# Editing a helical minibinder against Cmr5

The target was the CRISPR type III-B/RAMP module-associated protein Cmr5 from a Bacillota bacterium.

Target sequence: MAHNTIKRSADQKRAEFCLNRINEYANRDSAWQDNYVSYVKSLPATILICGLGQAMASLLAKPGRDEGKPHGQLYRDIKLWLCGDEGIFPGQGNLMTALTASDMGTYLQAQAESLSLLIWLKKFATAFLGKAGGKVE

Starting binder: SSDELEKLFVKIMDAAIKYIARVRKKVRKKRKKGGKKGKEKEEKVEKKAMKMFKALFKALLAIMELAQQ

The two are predicted to dock like this:
């Protein structure tokens, strides 16, 4: 009889991580929150069109990451998830280095995981941040 | 089964998130009509709804962990 394998990276863990991040951002000013929501809403499509590496590089290329701007924080949120102890690149200090050094299988795994995480991040960001709890889909 | 429980978790969370979106939309509409006093009242309603959502989320996670043992 085959042993039944239990998934560890379930949507519960993704949802918990995303809610914790969004709860922190609810203390930021309204303009910051609106911009973060805008970036989160567009990021999945950018990943699907250009790939995870280019999408993350685009967030990094904008100035203000060290000044706490929303695009820099979004990059850091994805990095924290992927490079965390249970992530695709556990213990890596630099997401872009990890992505460029990864083989195709690991890269696609990281891309799929980012998209799964962004489903929750987008849901919570649109519900809790900014002007309105926009349409959930 | 574990797959069915995870699907239920997602459905419940989706419904709760949609409820929060509706509350926030109504709060914004009433805030425009109520002036300064209405703004404070509607902010309280919104905070209460968000607090209740966080409590629901924690309870649901605990239930899912017990069901998966």
């Amino acid at each position: 009889m085959a042993h039944n394998t239990i998934k560890r990276s379930a949507d519960q863990k993704r949802a918990e991580f995303c809610l914790n991040r969004i709860n922190e951002y609810a203390n930021r000013d309204s303009a910051w929150q609106d911009n973060y929501v805008s970036y989160v809403k567009s990021l999945p499509a950018t990943i699907l069109i250009c790939g995870l590496g280019q999408a993350m590089a685009s967030l990094l290329a904008k100035p203000g990451r060290d000044e706490g701007k929303p695009h820099g924080q979004l990059y850091r949120d994805i990095k924290l998830w992927l490079c965390g102890d249970e992530g695709i690149f556990p213990g890596q200090g630099n997401l872009m280095t990890a992505l460029t050094a990864s083989d195709m299988g690991t890269y696609l795994q990281a891309q799929a995981e980012s998209l799964s995480l962004l489903i929750w991040l987008k849901k919570f960001a649109t519900a809790f941040l900014g002007k309105a709890g926009g349409k959930v889909e | 089964s574990s797959d069915e429980l995870e699907k239920l978790f997602v459905k419940i969370m989706d419904a709760a998130i949609k409820y929060i979106a509706r509350v926030r939309k109504k709060v914004r509409k009433k805030r425009k009509k109520g002036g300064k006093k209405g703004k404070e009242k509607e902010e309280k309603v919104e905070k209460k709804a968000m607090k209740m959502f966080k409590a629901l989320f924690k309870a649901l996670l605990a239930i899912m962990e017990l069901a998966q043992q």

All structures and effects on binding described here were computed, not measured.

## The central hydrophobic patch

The first design, M50F/F53L/F57Y, changed the binder's second helix. Met50 had rested on target Phe128, Phe53 on target Leu19, Phe124 and Phe128, and Phe57 on target Ala15, Glu16 and Leu19. Recognition of the target was predicted to deteriorate sharply, and no reliable binding geometry emerged. Reshaping these neighbours together probably spoiled their fit, and the starting binder remained the template.

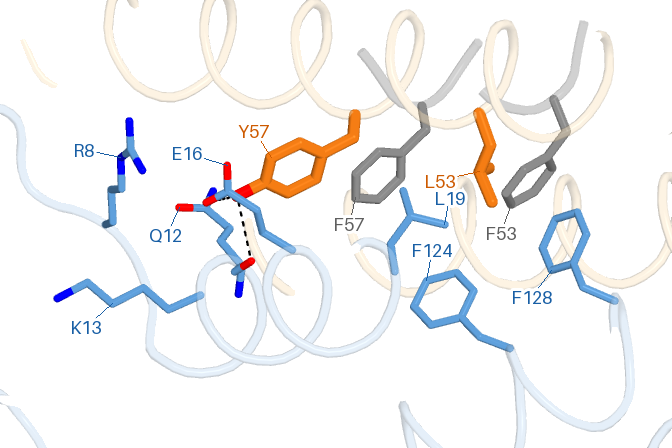
F57Y and F53L near target Glu16, Leu19, Phe124 and Phe128, with old side chains gray, new ones orange and target residues blue. Throughout, dashed lines are the polar contacts of just the one model drawn; the text goes by what most predictions agree on, which may be fewer bonds.

M13K/I17L moved to the first helix, where Met13 lay against target Trp120 and Phe124, and Ile17 against target Lys123, Phe124 and Val136. This variant was a much weaker binder than the template in the prediction, with no dependable placement. Burying a lysine's charge against aromatic rings could be costly, although the leucine may have contributed.

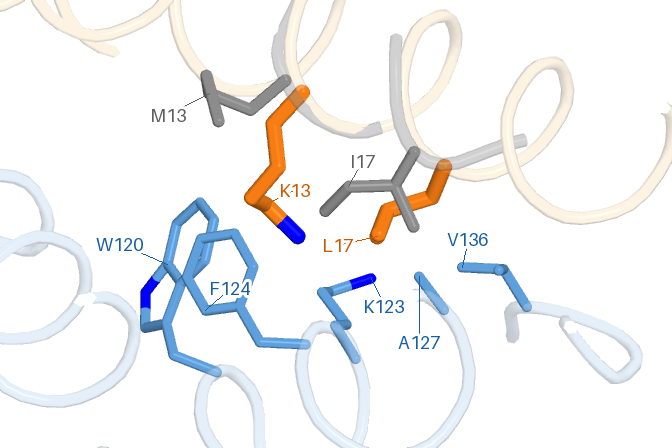
M13K and I17L laid onto the template's pose, by target Trp120, Lys123 and Phe124.

In F9K/V10I/R24H, Phe9 had contacted target Gln12, Ala15 and Trp120, while Val10 grazed target Asp11 and Trp120. Arg24 had leaned on target Phe128 and hydrogen-bonded to the backbone of Ala127, Leu129 and Gly130. The modelled complex bound far less tightly, and its arrangement was uncertain. Lysine lacks the ring's broad face and histidine lacks arginine's reach, so either could have hurt.

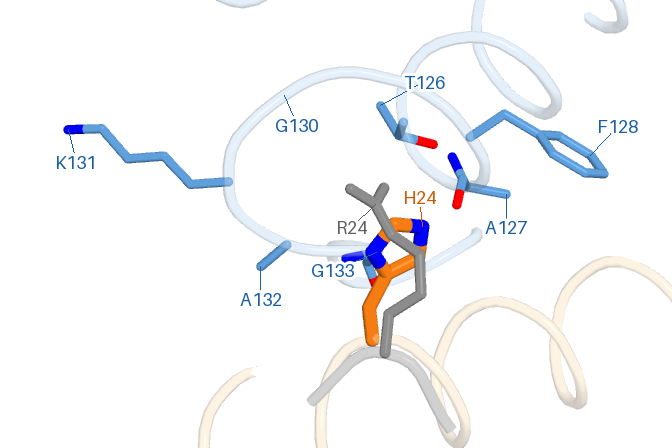
R24H superposed on the template's pose, beside target Ala127, Phe128 and Gly130.

## The rim around target Asp11 and Gln12

E6L/K18M/R28Y/L61F worked around the edges. Glu6 had sat close to the like charge of target Asp11, Lys18 touched target Val136, Arg28 reached the backbone of target Lys131 and touched Ala132, and Leu61 met target Gln12 and Glu16. The predicted strength of binding shrank, and the binder could not be placed with confidence. Greasier side chains may have suited this largely polar rim poorly.

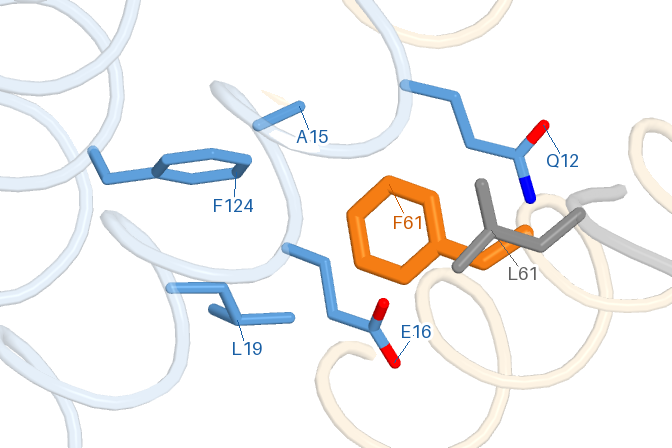
L61F beside target Gln12, Ala15 and Glu16.

E6Q/A49V paired a different replacement for Glu6, the neighbour of target Asp11, with an edit at Ala49, which had no steady contact. The modelled association seemed to improve, and this design became the template. Gln6 hydrogen-bonded to target Ser9, Asp11 and Gln12, while Val49 just brushed target Phe128. An amide keeps glutamate's length but trades repulsion for the ability to donate hydrogen bonds. That is the likelier explanation, though the edits were not separated.

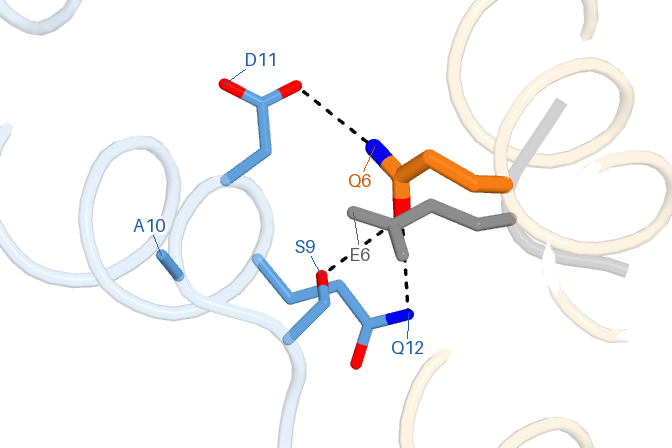
E6Q next to target Ser9, Asp11 and Gln12.

## The aromatic wall of Trp120, Phe124 and Phe128

V10F/F53Y altered Val10, at the fringe of target Asp11 and Trp120, and Phe53, seated among target Leu19, Phe124 and Phe128. By the prediction, the variant probably bound much less strongly, and no trustworthy complex formed. The tyrosine hydroxyl may have lacked a partner in that nonpolar pocket, or the new ring at position 10 may have crowded the surface.

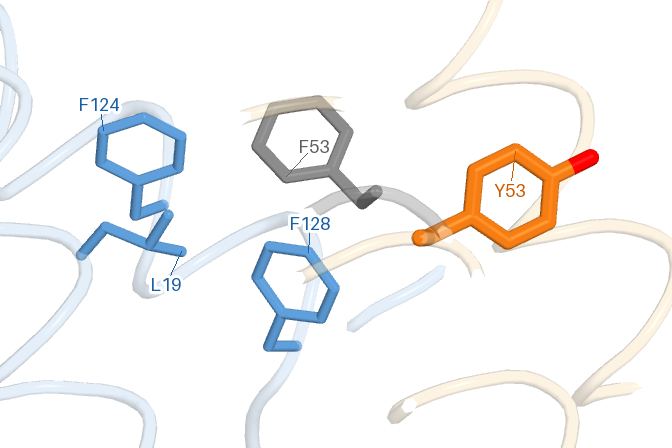
F53Y among target Leu19, Phe124 and Phe128.

F9L/R28L/F53L/E65D replaced the rings facing target Trp120 (Phe9) and Phe124 (Phe53), along with Arg28, which touched target Lys131, and Glu65, which formed a salt bridge with target Arg8. Recognition was expected to deteriorate severely, and the binding mode was unresolved. Leucine preserves hydrophobicity but not the size or flatness of phenylalanine, so the core may have been underfilled.

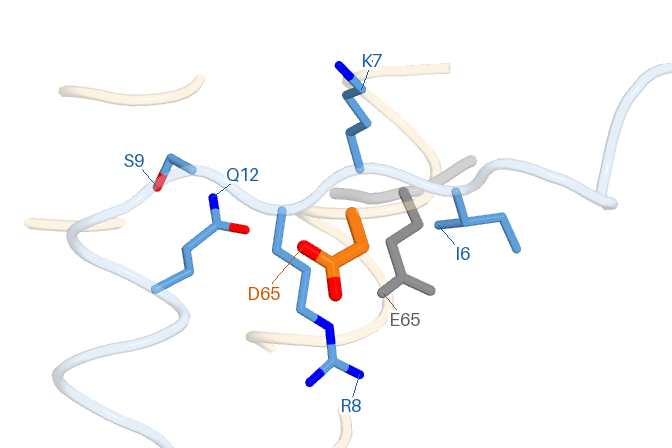
E65D laid onto the template's pose, near target Arg8.

M13E/D14L/F53Y changed Met13 on target Trp120, Asp14 in its salt bridge with target Lys123, and Phe53 in its pocket. The computed result was a far weaker binder without a settled position. The edits plausibly inverted what the surface needed, putting polar groups against hydrophobic residues and a hydrocarbon opposite a charge.

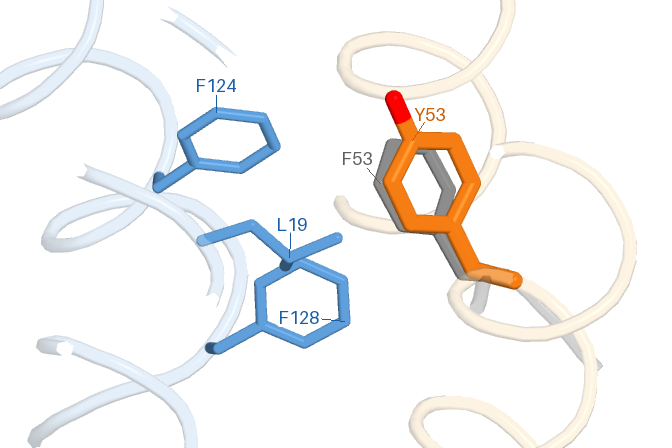
F53Y with target Leu19, Phe124 and Phe128.

## Phe128 and the loop beyond it

In I20V/R24F/Q69R, both Ile20 and Arg24 had rested on target Phe128, with Arg24 also bonding to the backbone of target Ala127 and Gly130. Gln69 had no lasting contact. The complex was predicted to bind more tightly, and it became the template. Val20 and Phe24 both stayed on Phe128, while binder Val10 settled against target Trp120 and binder Ala21 against target Ala127. Arg69 remained free. Closer nonpolar packing may have outweighed the losses, which included the backbone bonds and binder Gln6's bond to target Asp11.

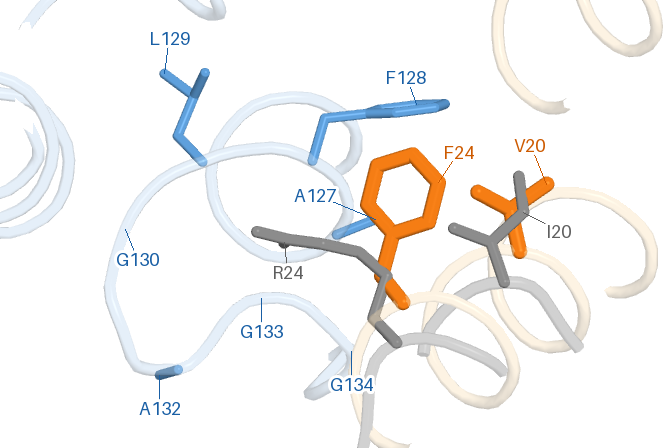
R24F and I20V beside target Ala127, Phe128 and Gly130.

F9H/M13L addressed the residues covering target Trp120, of which Phe9 also touched target Asp11, Gln12 and Ala15, and Met13 target Phe124. Computed binding strength shrank greatly, leaving no credible pose. Histidine is more polar than phenylalanine, and leucine is branched and shorter than methionine, so even these modest changes may have broken a close fit.

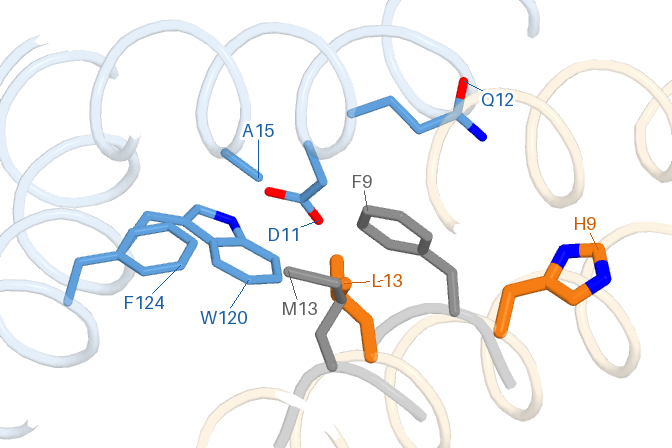
F9H and M13L superposed on the template's pose, by target Gln12, Trp120 and Phe124.

F24R/E65D/Q68R restored arginine where Phe24 lay on target Phe128. It also changed Glu65, now without a steady partner, and Gln68, which skimmed target Gln12. The predicted association seemed to deteriorate. Yet Arg24 bonded to the backbone of target Ala127, Phe128 and Gly130, Asp65 paired with target Arg8, and Arg68 bonded to target Gln12. Binder Ala21 lost touch with target Ala127, but the contacts do not really explain the decline.

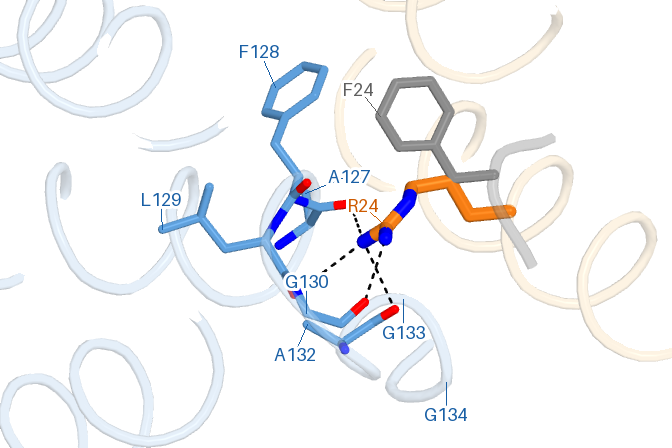
F24R against target Ala127, Phe128 and Gly130.

F9I/K25H/F53L/Q68L removed Phe9 from target Trp120 and Phe53 from its pocket by target Phe124. Lys25 had only skirted target Gly133 and Gly134, and Gln68 target Gln12. The variant probably bound far less strongly in the model, with no convincing placement. As before, exchanging both rings for smaller aliphatic side chains was the main suspect.

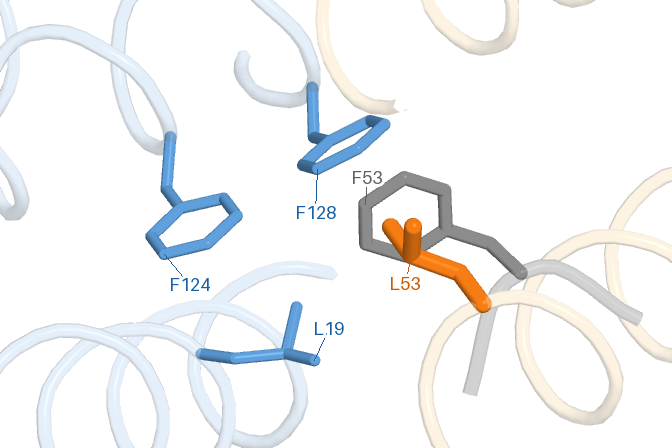
F53L facing target Leu19, Phe124 and Phe128.

In D3N/A21M/R22E/K25L, Ala21 had nestled against target Ala127 and Gly134, and Lys25 lay lightly on target Gly133 and Gly134. Binder Asp3 and Arg22 had no stable partners. Recognition was predicted to deteriorate greatly. Met21 kept Ala127 but not Gly134, Leu25 made no steady contact, and binder Arg28 gained target Lys131. Methionine may have been too bulky beside the loop, but these small shifts hardly account for so large a loss.

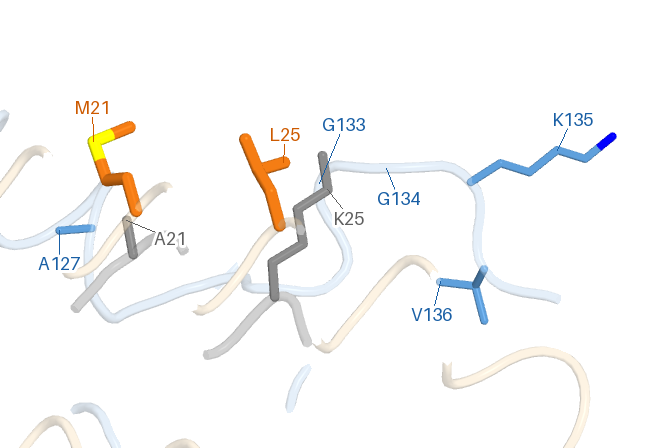
A21M and K25L near target Ala127, Gly133 and Gly134.

## The helix carrying Ala15, Glu16 and Leu19

K25R/R28S/F57E changed Lys25 beside the target's glycine-rich loop, Arg28 bonded to the backbone of target Phe128 and Gly130, and Phe57 on target Ala15, Glu16 and Leu19. It was a much weaker predicted binder, and its position was ill defined. Glutamate would remove a hydrophobic cover and bring like charge toward Glu16, while serine would probably fall short of the loop.

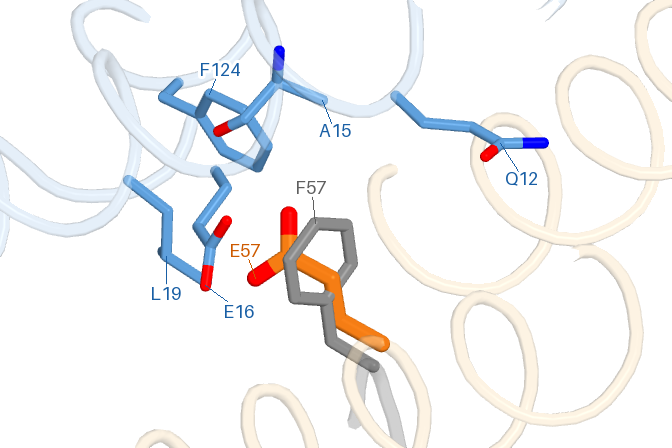
F57E laid onto the template's pose, opposite target Ala15, Glu16 and Leu19.

F9R/M13K/V20L/K54Y replaced Phe9 and Met13 over target Trp120, Val20 on target Phe128, and Lys54, which just reached target Asn23. The computed complex bound far less tightly and had no reliable geometry. Placing positive charges side by side on the aromatic patch seemed the likeliest cause.

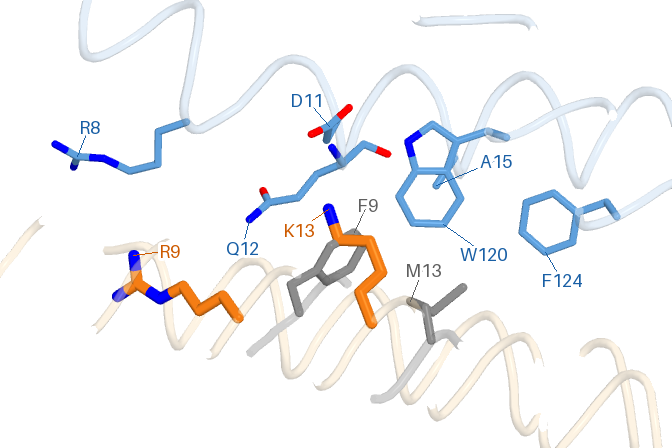
F9R and M13K superposed on the template's pose, near target Asp11, Trp120 and Phe124.

In M13F/I17W/F57N, Met13 had touched target Trp120 and Phe124, Ile17 target Lys123 and Phe124, and Phe57 target Ala15, Glu16 and Leu19. Predicted binding strength fell steeply, and docking was uncertain. The larger rings may have overfilled the centre, while asparagine would have left Leu19 poorly covered.

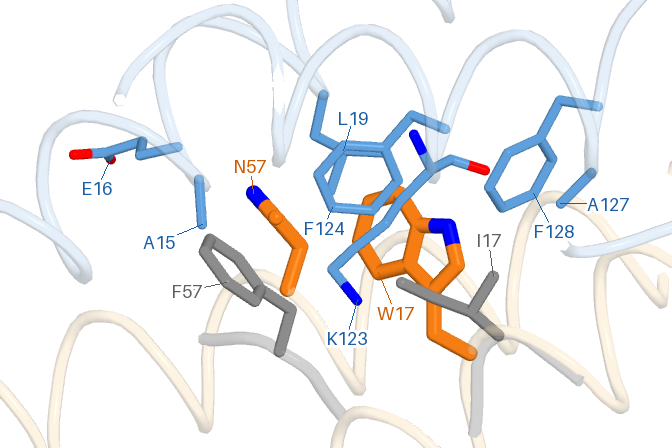
I17W and F57N laid onto the template's pose, by target Leu19, Lys123 and Phe124.

I12S/F24R/K54I/L61M edited binder Ile12, which had no steady contact, Phe24 on target Phe128, Lys54 at the edge of target Asn23, and Leu61 on target Gln12. The modelled association seemed to improve, making this the template. Ile54 lay against target Leu19 and Asn23, and binder Met50 gained target Ile22. Arg24 bonded to the backbone of target Ala127 and Phe128 and touched Gly133 and Gly134. Met61 kept Gln12, and Ser12 stayed clear.

Extending the hydrophobic face with Ile54 was a plausible source of the gain. Since F24R had also appeared in a weaker design, its own effect remained unclear.

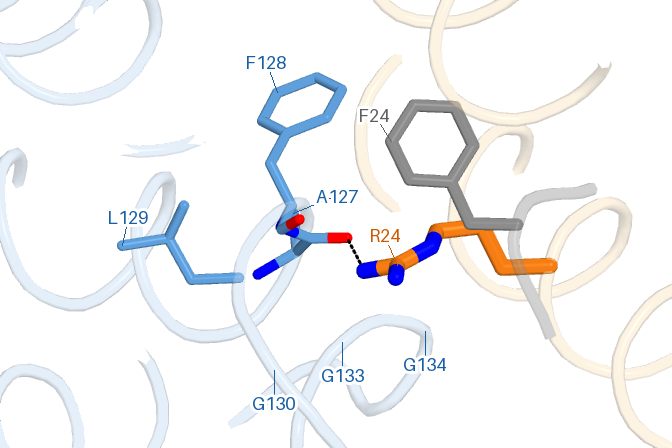
F24R alongside target Ala127, Phe128, Gly133 and Gly134.

F9M/I17L/V49P changed Phe9 on target Gln12, Ala15 and Trp120, Ile17 on target Lys123 and Phe124, and Val49, which had no persistent contact. The prediction was that it probably bound much less strongly. Met9 retained only Gln12, Leu17 exchanged Lys123 for target Phe128, and Pro49 grazed Phe128. Binder Gln6 and Gln68 both lost their bonds to Gln12. Uncovering Trp120 may have been costly, and proline may have distorted the second helix.

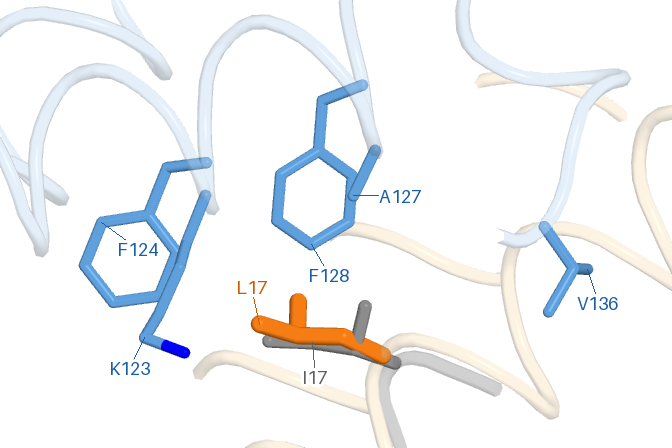
I17L among target Lys123, Phe124 and Phe128.

Q6S/I54V/F57Y altered Gln6, hydrogen-bonded to target Gln12, Ile54 on target Leu19 and Asn23, and Phe57 on target Ala15, Glu16 and Leu19. Recognition was expected to deteriorate markedly. Ser6 only brushed target Ser9, Val54 scarcely reached Leu19, and Tyr57 lost Ala15. Binder Gln68 also let go of Gln12. The shorter side chains and added hydroxyl apparently loosened the fit, despite new peripheral contacts with target Ile6 and Arg8.

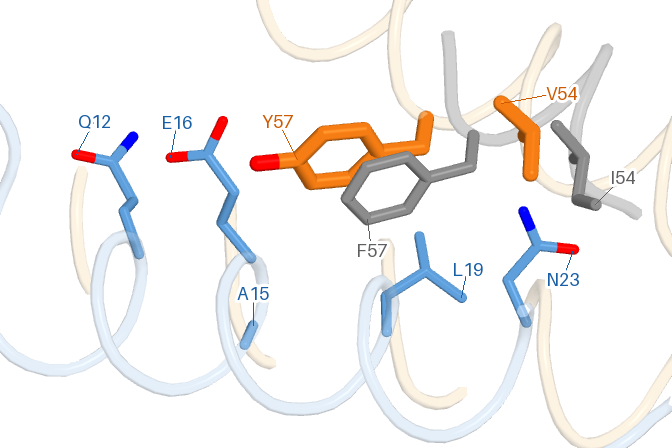
F57Y and I54V beside target Ala15, Glu16, Leu19 and Asn23.

## What Cmr5 asks of a binder

The best design was the template produced by I12S/F24R/K54I/L61M. Relative to the start it carried E6Q/I12S/I20V/A49V/K54I/L61M/Q69R, with Arg24 restored. It was predicted to bind far better than the starting binder, through a confidently modelled interface.

Final binder: SSDELQKLFVKSMDAAIKYVARVRKKVRKKRKKGGKKGKEKEEKVEKKVMKMFIALFKALMAIMELAQR

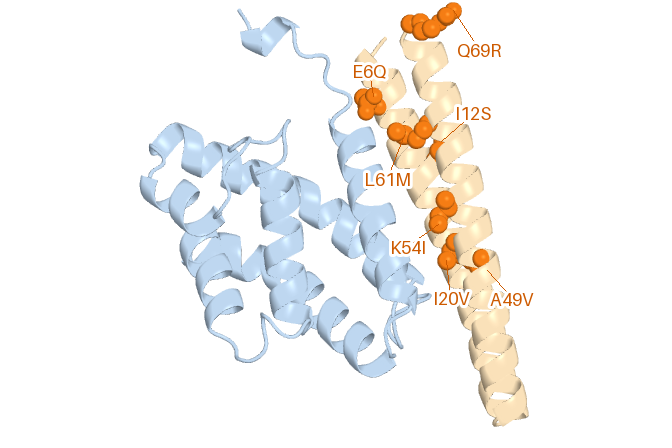
The whole final complex, with the target pale blue, the binder pale orange and side chains that differ from the start as orange spheres.

The predictions favored a closely fitted hydrophobic core: Phe9 on target Trp120, Met13 and Ile17 on target Phe124, Phe53 among target Leu19, Phe124 and Phe128, and Phe57 over target Ala15, Glu16 and Leu19. Every design that altered any of these fared far worse, though always with other edits present. Val20 on target Phe128, and Met50 and Ile54 toward target Asn23, extended this face with medium-sized nonpolar side chains.

Around the core, they favored a neutral amide at position 6 by target Asp11 and Gln12, an acid at 14 opposite target Lys123, and a small residue at 21. Position 24 accepted arginine or phenylalanine, both of which covered target Phe128, and Arg28 supplied the reach to bond with the target loop's backbone.

The changes to avoid, on this evidence, were charges or hydroxyls in the core, shrinking its rings or enlarging their neighbours, like charges facing target Asp11 or Glu16, and proline within a helix. Extra polar contacts at the rim did not by themselves ensure stronger predicted binding.